User: What is the target, and where does the binder sit on it?

The target sequence is: MSKWVLDSSAILAALQGEPGAERVEAVIGNSQASAVNIAEVFTKLAEAGQLNKHVLDDFYSLGIEIIDFDTDQARKTAELRPVTKHLGLSLGDRSCLALAMLTKATAVTADGAWKKITFCKVDVIR

The starting minibinder, 64 residues long, is: MIRVAEEFFAAMSPEHAKITRNVLKIILKKEGRAGIERWVRQRAEDEPGIEVEPLTRSLVRELQ

Advisor: The target is a PIN domain ribonuclease of the VapC toxin family, from Acidobacteriota. The site is mostly helical, with the hydrophobic L15, V55 and L62 alongside the polar H54 and the acidic D57 and D58. The binder meets it with its second and third helices. All structures and binding outcomes here are computed predictions, not measurements.

Each design mutates the parent, meaning the best design so far. Mutations always refer to the binder.

User: Should I expect R43K to boost binding?

Advisor: No, expect a decline. R43, in the binder's third helix, hydrogen bonds to target H54 and packs against it. Lysine keeps the charge but only grazes target H54 and D58, which suggests that arginine's reach and flat guanidinium group matter.

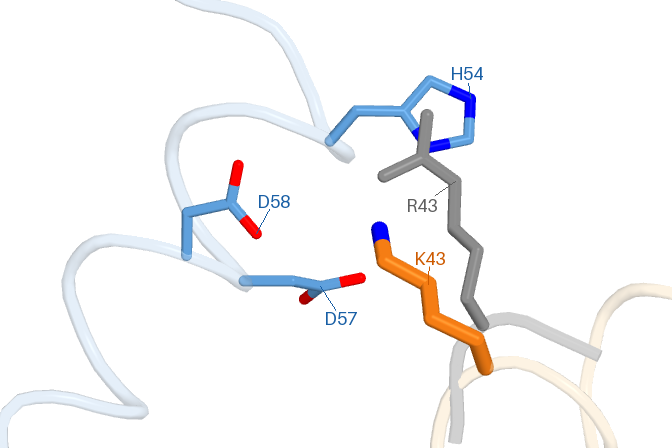
R43K near target H54, D57 and D58, with the old side chain gray, the new one orange and target residues blue. Here and below, any dashes link polar atoms that lie close in one sampled model; the discussion ignores those that don't recur across predictions.

User: Comment on whether R43Y favours or disfavours binding.

Advisor: It is predicted to disfavour binding. Tyrosine still rests against target H54 but makes no hydrogen bond to it. Binder E47 picks up a bond to that histidine, apparently without making up the loss.

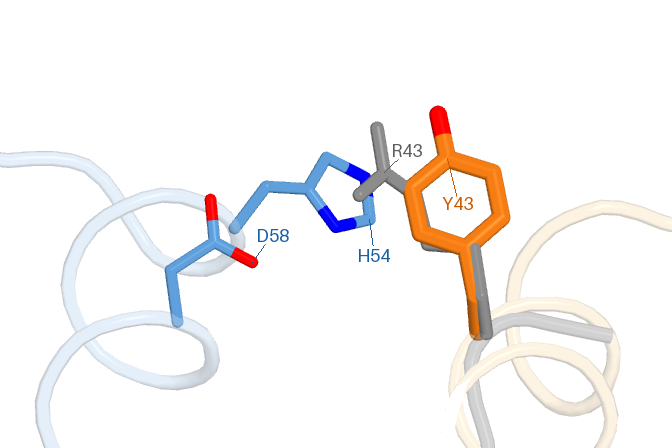
R43Y with target H54 and D58.

User: Does R43E make this a weaker binder?

Advisor: Yes, much weaker in the prediction. Glutamate hydrogen bonds to target H54 but loses the packing. It also brings a negative charge toward the target's acidic patch, which may add to the cost.

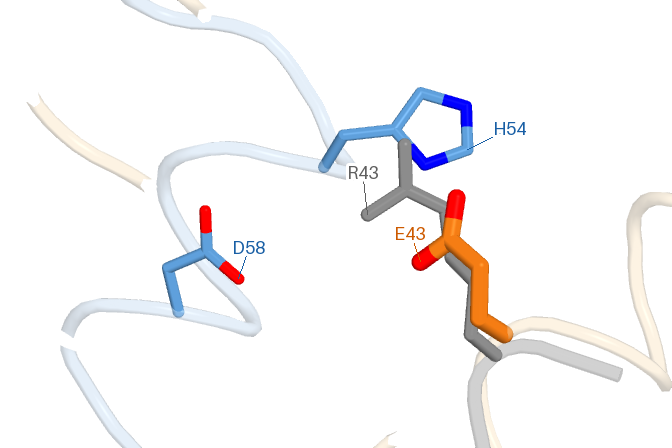
R43E beside target H54 and D58.

User: Describe how the V23G variant binds compared with the parent.

Advisor: It is predicted to bind far more weakly. V23, in the binder's second helix, packs against target D58 and L62. With glycine the model cannot place the binder reliably, so the new contacts are unknown. Glycine plausibly leaves a cavity and loosens the helix.

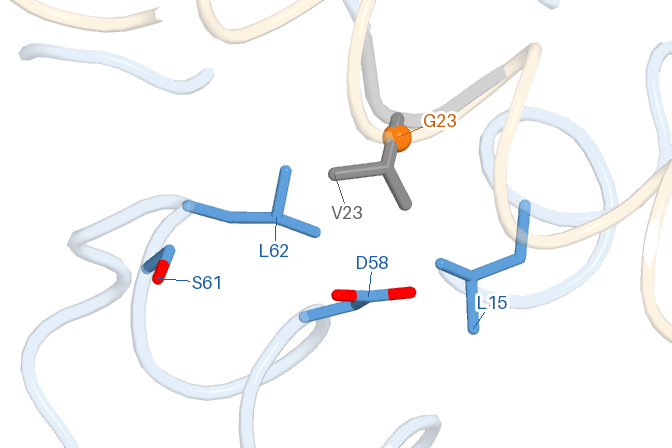
V23G among target L15, D58, S61 and L62.

User: Should I expect V23I to boost binding?

Advisor: No, expect a steep decline. Isoleucine keeps valine's contacts and reaches target L15, while binder W39 gains packing on target D58. However, binder I19 loses its packing on target V55, and binder T20 its packing on target D58. One extra carbon seems enough to wedge the helix out of position.

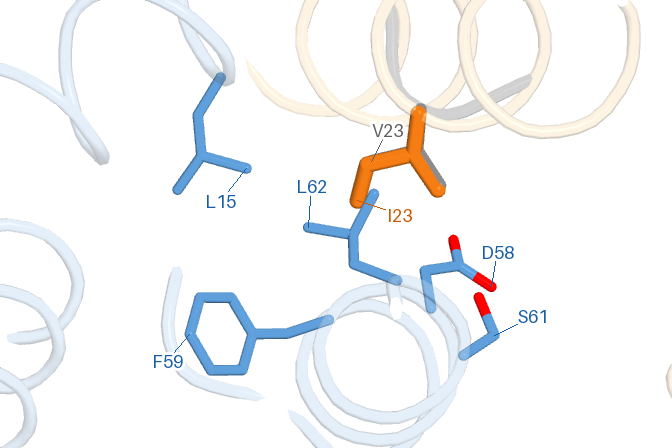
V23I among target L15, D58, F59, S61 and L62.

User: Does I19L favour or disfavour binding?

Advisor: The model says it disfavours binding. Leucine packs on target V55 as isoleucine does in this second-helix position, but neighbouring binder K18 loses contact with target Q16. The different branching may shift the local fit.

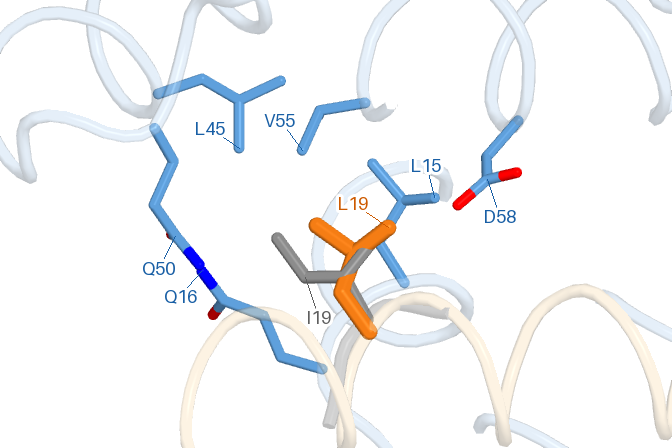
I19L with target L15, Q16, L45, Q50, V55 and D58.

User: Does K18L weaken the binder?

Advisor: No, predicted binding is essentially unchanged. Both side chains lie against target Q16, so the contact probably relies on their carbon atoms more than on lysine's charge. The starting design remains the parent.

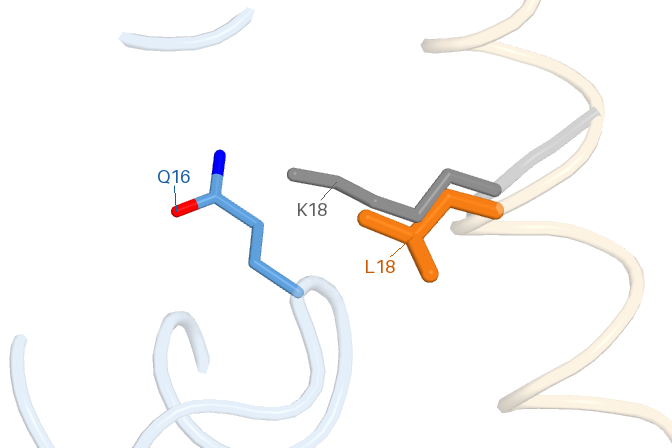
K18L next to target Q16.

User: How does the K30L variant bind compared with the parent?

Advisor: It is predicted to bind more tightly. K30, toward the end of the binder's second helix, hydrogen bonds to the backbone of target L62. Leucine gives that up and packs against target G29 in a loop. Glycine leaves room for a close approach, and covering it may be worth more than a bond from a flexible lysine. K30L is carried forward in the new parent.

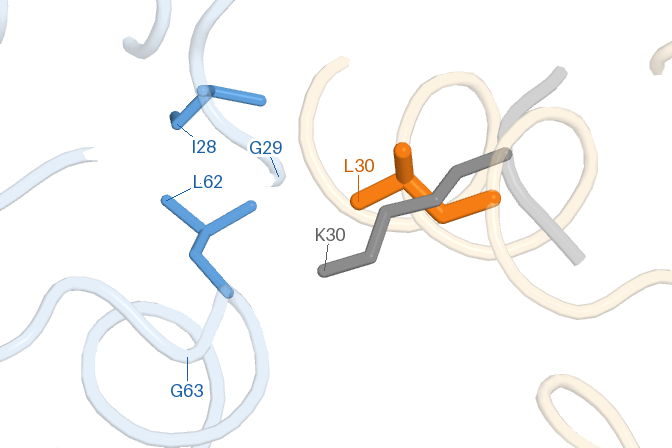
K30L with target I28, G29, L62 and G63.

User: Should I expect a boost from N22D?

Advisor: No, expect a large decline. Binder N22, in the second helix, packs on target L15 and hydrogen bonds to its backbone. Aspartate keeps only the packing. The likely reason is that asparagine's amide can donate a hydrogen bond to a backbone carbonyl, whereas a charged carboxylate cannot.

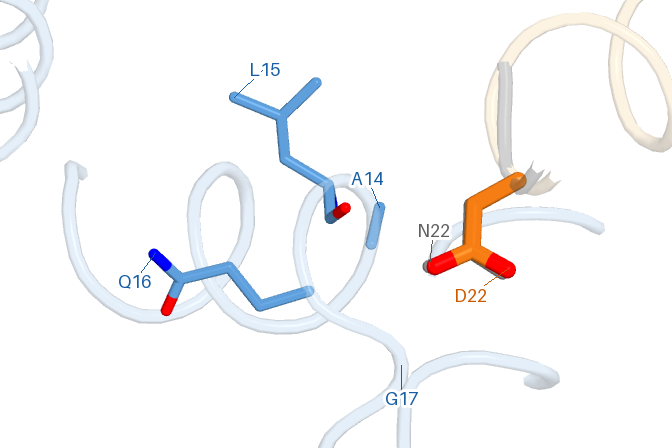
N22D beside target A14, L15, Q16 and G17.

User: Comment on whether R43M favours or disfavours binding.

Advisor: It strongly disfavours binding in the model. Methionine is long but lacks arginine's polar tip, and it hardly reaches target H54, losing both bond and packing. Binder E15 makes a backbone hydrogen bond to target Q50 that is absent in this parent, but that does not appear to compensate.

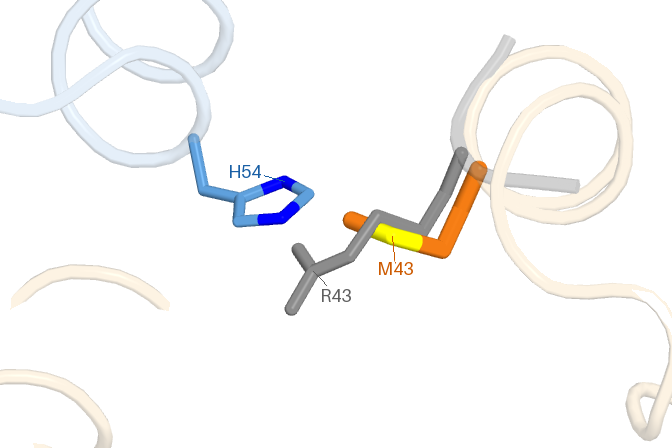
R43M next to target H54.

User: Does W39F make the binder weaker?

Advisor: Yes, it is predicted to be weaker. W39, in the binder's third helix, hydrogen bonds to target D58. Phenylalanine has no ring NH and merely packs there. Binder R43 also trades its hydrogen bond with target H54 for a salt bridge with D58, so tryptophan may help keep the arginine directed at the histidine.

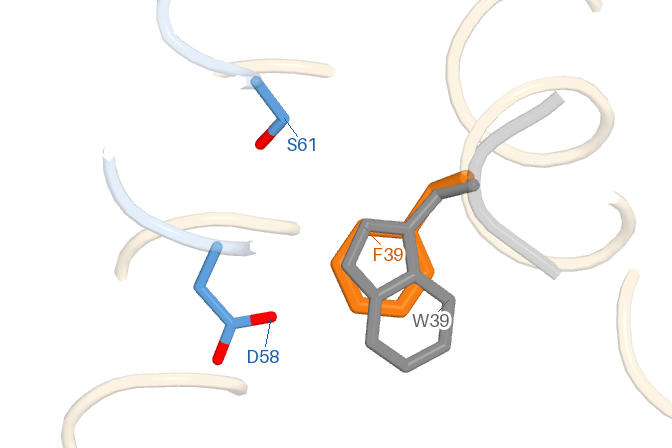
W39F with target D58 and S61.

User: Describe how the H16D variant binds relative to the parent.

Advisor: It is expected to bind more tightly. In the parent, H16 sits early in the binder's second helix and packs on target H54 and V55. Aspartate keeps the V55 contact and hydrogen bonds to target Q50 and N52, loop residues whose amides are natural partners for a carboxylate. Binder E15 also gains packing and a backbone hydrogen bond with Q50. This network probably secures that end of the helix, and H16D joins K30L in the parent.

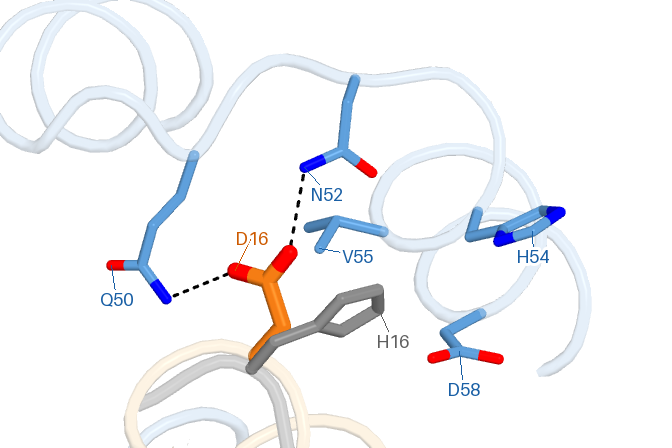
H16D among target Q50, N52, H54, V55 and D58.

User: Should I expect D16T to boost binding?

Advisor: No, a decline is likely. Threonine only brushes target Q50, N52 and V55, and both of aspartate's hydrogen bonds disappear. A small polar side chain alone seems insufficient, even though a salt bridge appears elsewhere, between binder K29 and target E25.

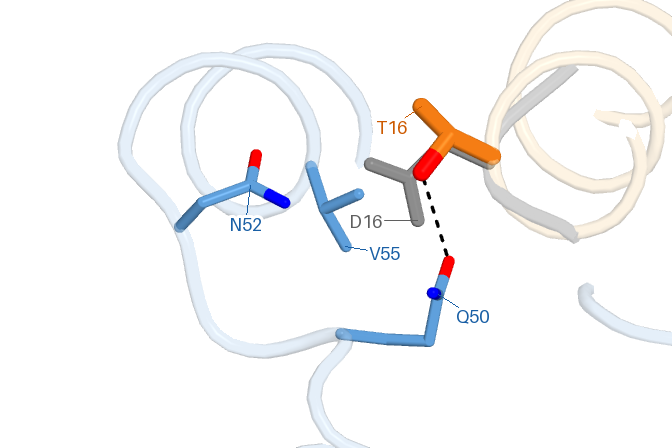
D16T with target Q50, N52 and V55.

User: Does Q42H favour or disfavour binding?

Advisor: It does neither in the prediction. Q42, in the binder's third helix, scarcely meets target D57, whereas histidine packs on it and forms a hydrogen bond. Binder K29 again pairs with target E25. The contacts do not explain why these additions bring no gain, and the parent keeps Q42.

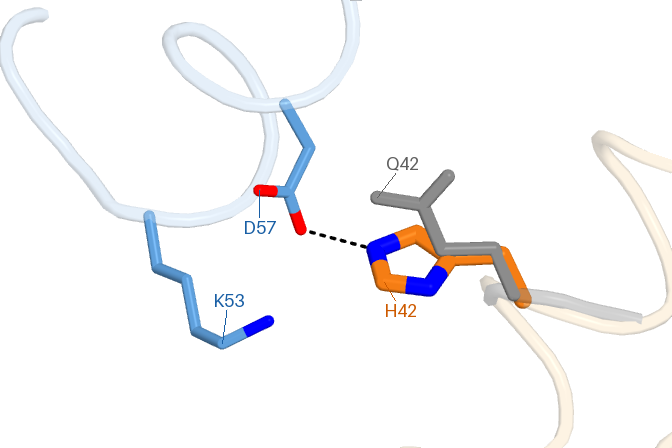
Q42H near target K53 and D57.

User: Does R38K make this a weaker binder?

Advisor: No, computed binding stays about the same. Neither side chain at this third-helix position holds a lasting contact with the target, and the charge is preserved. The parent keeps R38.

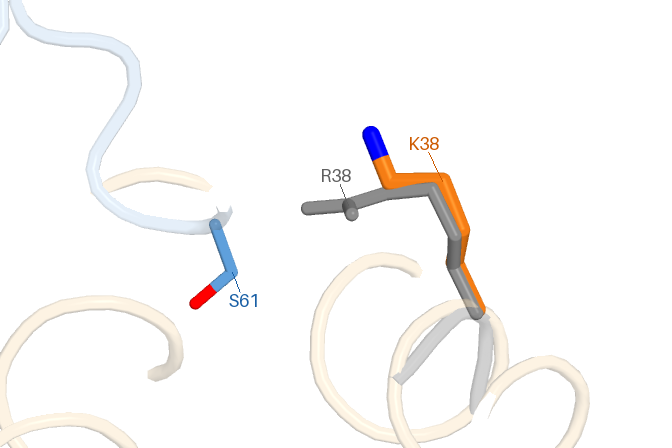
R38K with target S61.

User: How does R43Y bind when made in the parent carrying K30L and H16D?

Advisor: It is predicted to bind more weakly than that parent. Tyrosine again keeps the packing on target H54 and loses the hydrogen bond. Binder D46 is no longer close to the like-charged target D57, but any relief from that seems too small to offset losing arginine.

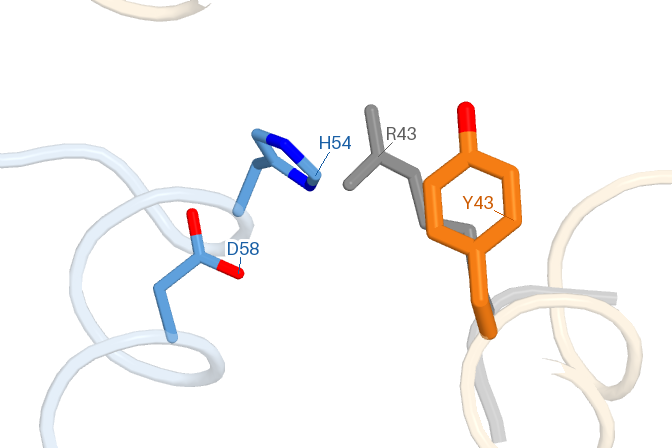
R43Y in the K30L and H16D parent, with target H54 and D58.

User: Should I expect T20S to boost binding?

Advisor: No, expect no real change. Binder T20, in the second helix, hydrogen bonds to target D58 and packs against it. Serine keeps the bond and drops the packing, while binder K29 gains the salt bridge to target E25. The hydroxyl appears to be the useful part. T20 stays in the parent.

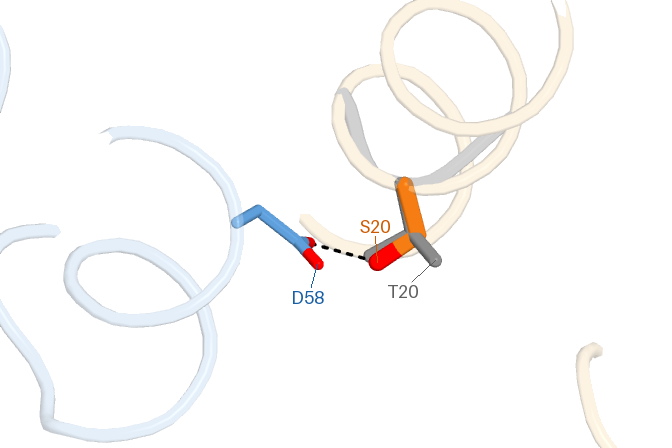
T20S next to target D58.

User: Comment on whether E47R favours or disfavours binding.

Advisor: It is predicted to disfavour binding. E47, in the loop after the binder's third helix, packs on target H54, which arginine barely reaches. Binder R43 also leaves H54 for a salt bridge with target D58, perhaps pushed by the new positive charge. Binder E15 loses its packing on target Q50, and a salt bridge from binder K29 to target E25 does not rescue the design.

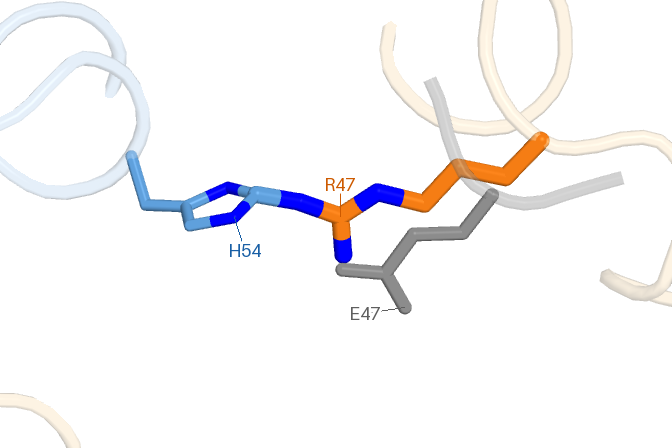
E47R beside target H54.

User: Does I19S weaken the binder?

Advisor: Yes, the model makes it weaker. In this parent, binder I19 packs on target L15 and V55. Serine gives up both for a hydrogen bond to target Q50. Binder K18 swaps packing on target Q16 for a bond to its backbone, and binder W39 gains packing on target D58. These contacts apparently cannot replace a hydrophobic side chain between two hydrophobic target residues.

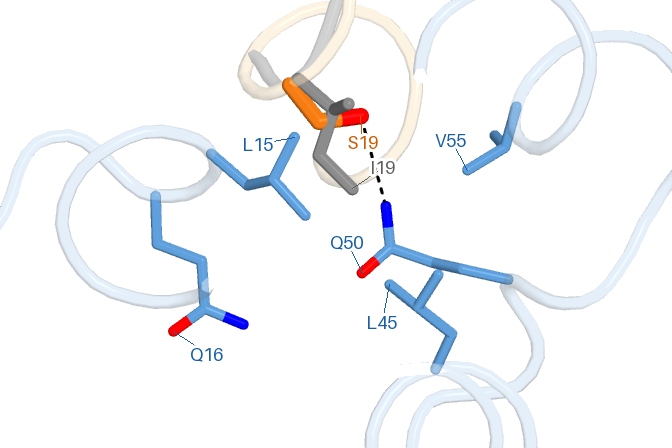
I19S among target L15, Q16, L45, Q50 and V55.

User: Which design is best overall?

Advisor: The design carrying K30L and H16D, which is predicted to bind far better than the start and has a confidently modelled interface.

Its sequence is: MIRVAEEFFAAMSPEDAKITRNVLKIILKLEGRAGIERWVRQRAEDEPGIEVEPLTRSLVRELQ

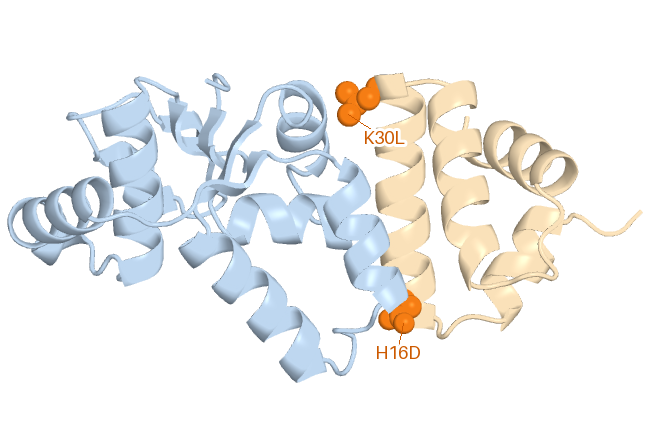
The whole final complex, with the target pale blue, the binder pale orange and the changed side chains, D16 and L30, as orange spheres.

User: What does this target want from a binder?

Advisor: The predictions favour a closely fitted hydrophobic strip on the binder's second helix: isoleucine at 19 against target L15 and V55, valine at 23 against target D58 and L62, and leucine at 30 over target G29. Binder I26 also packs on target E25 and L62, though no mutation tests it.

Around that strip, they favour specific polar partners. These are aspartate at 16 for target Q50 and N52, asparagine at 22 for the target L15 backbone, and a hydroxyl at 20 and tryptophan at 39 for target D58. Arginine at 43 both bonds to and packs on target H54, with glutamate at 47 alongside. Binder positions 18, 38 and 42 tolerate the substitutions tried.

The predictions argue most strongly against shrinking or enlarging V23, putting aspartate at 22, or replacing R43 with glutamate or methionine. They also disfavour reshaping I19 and making changes that draw R43 away from target H54. Extra hydrogen bonds or salt bridges do not by themselves improve predicted binding, so keep the existing fit intact when adding them.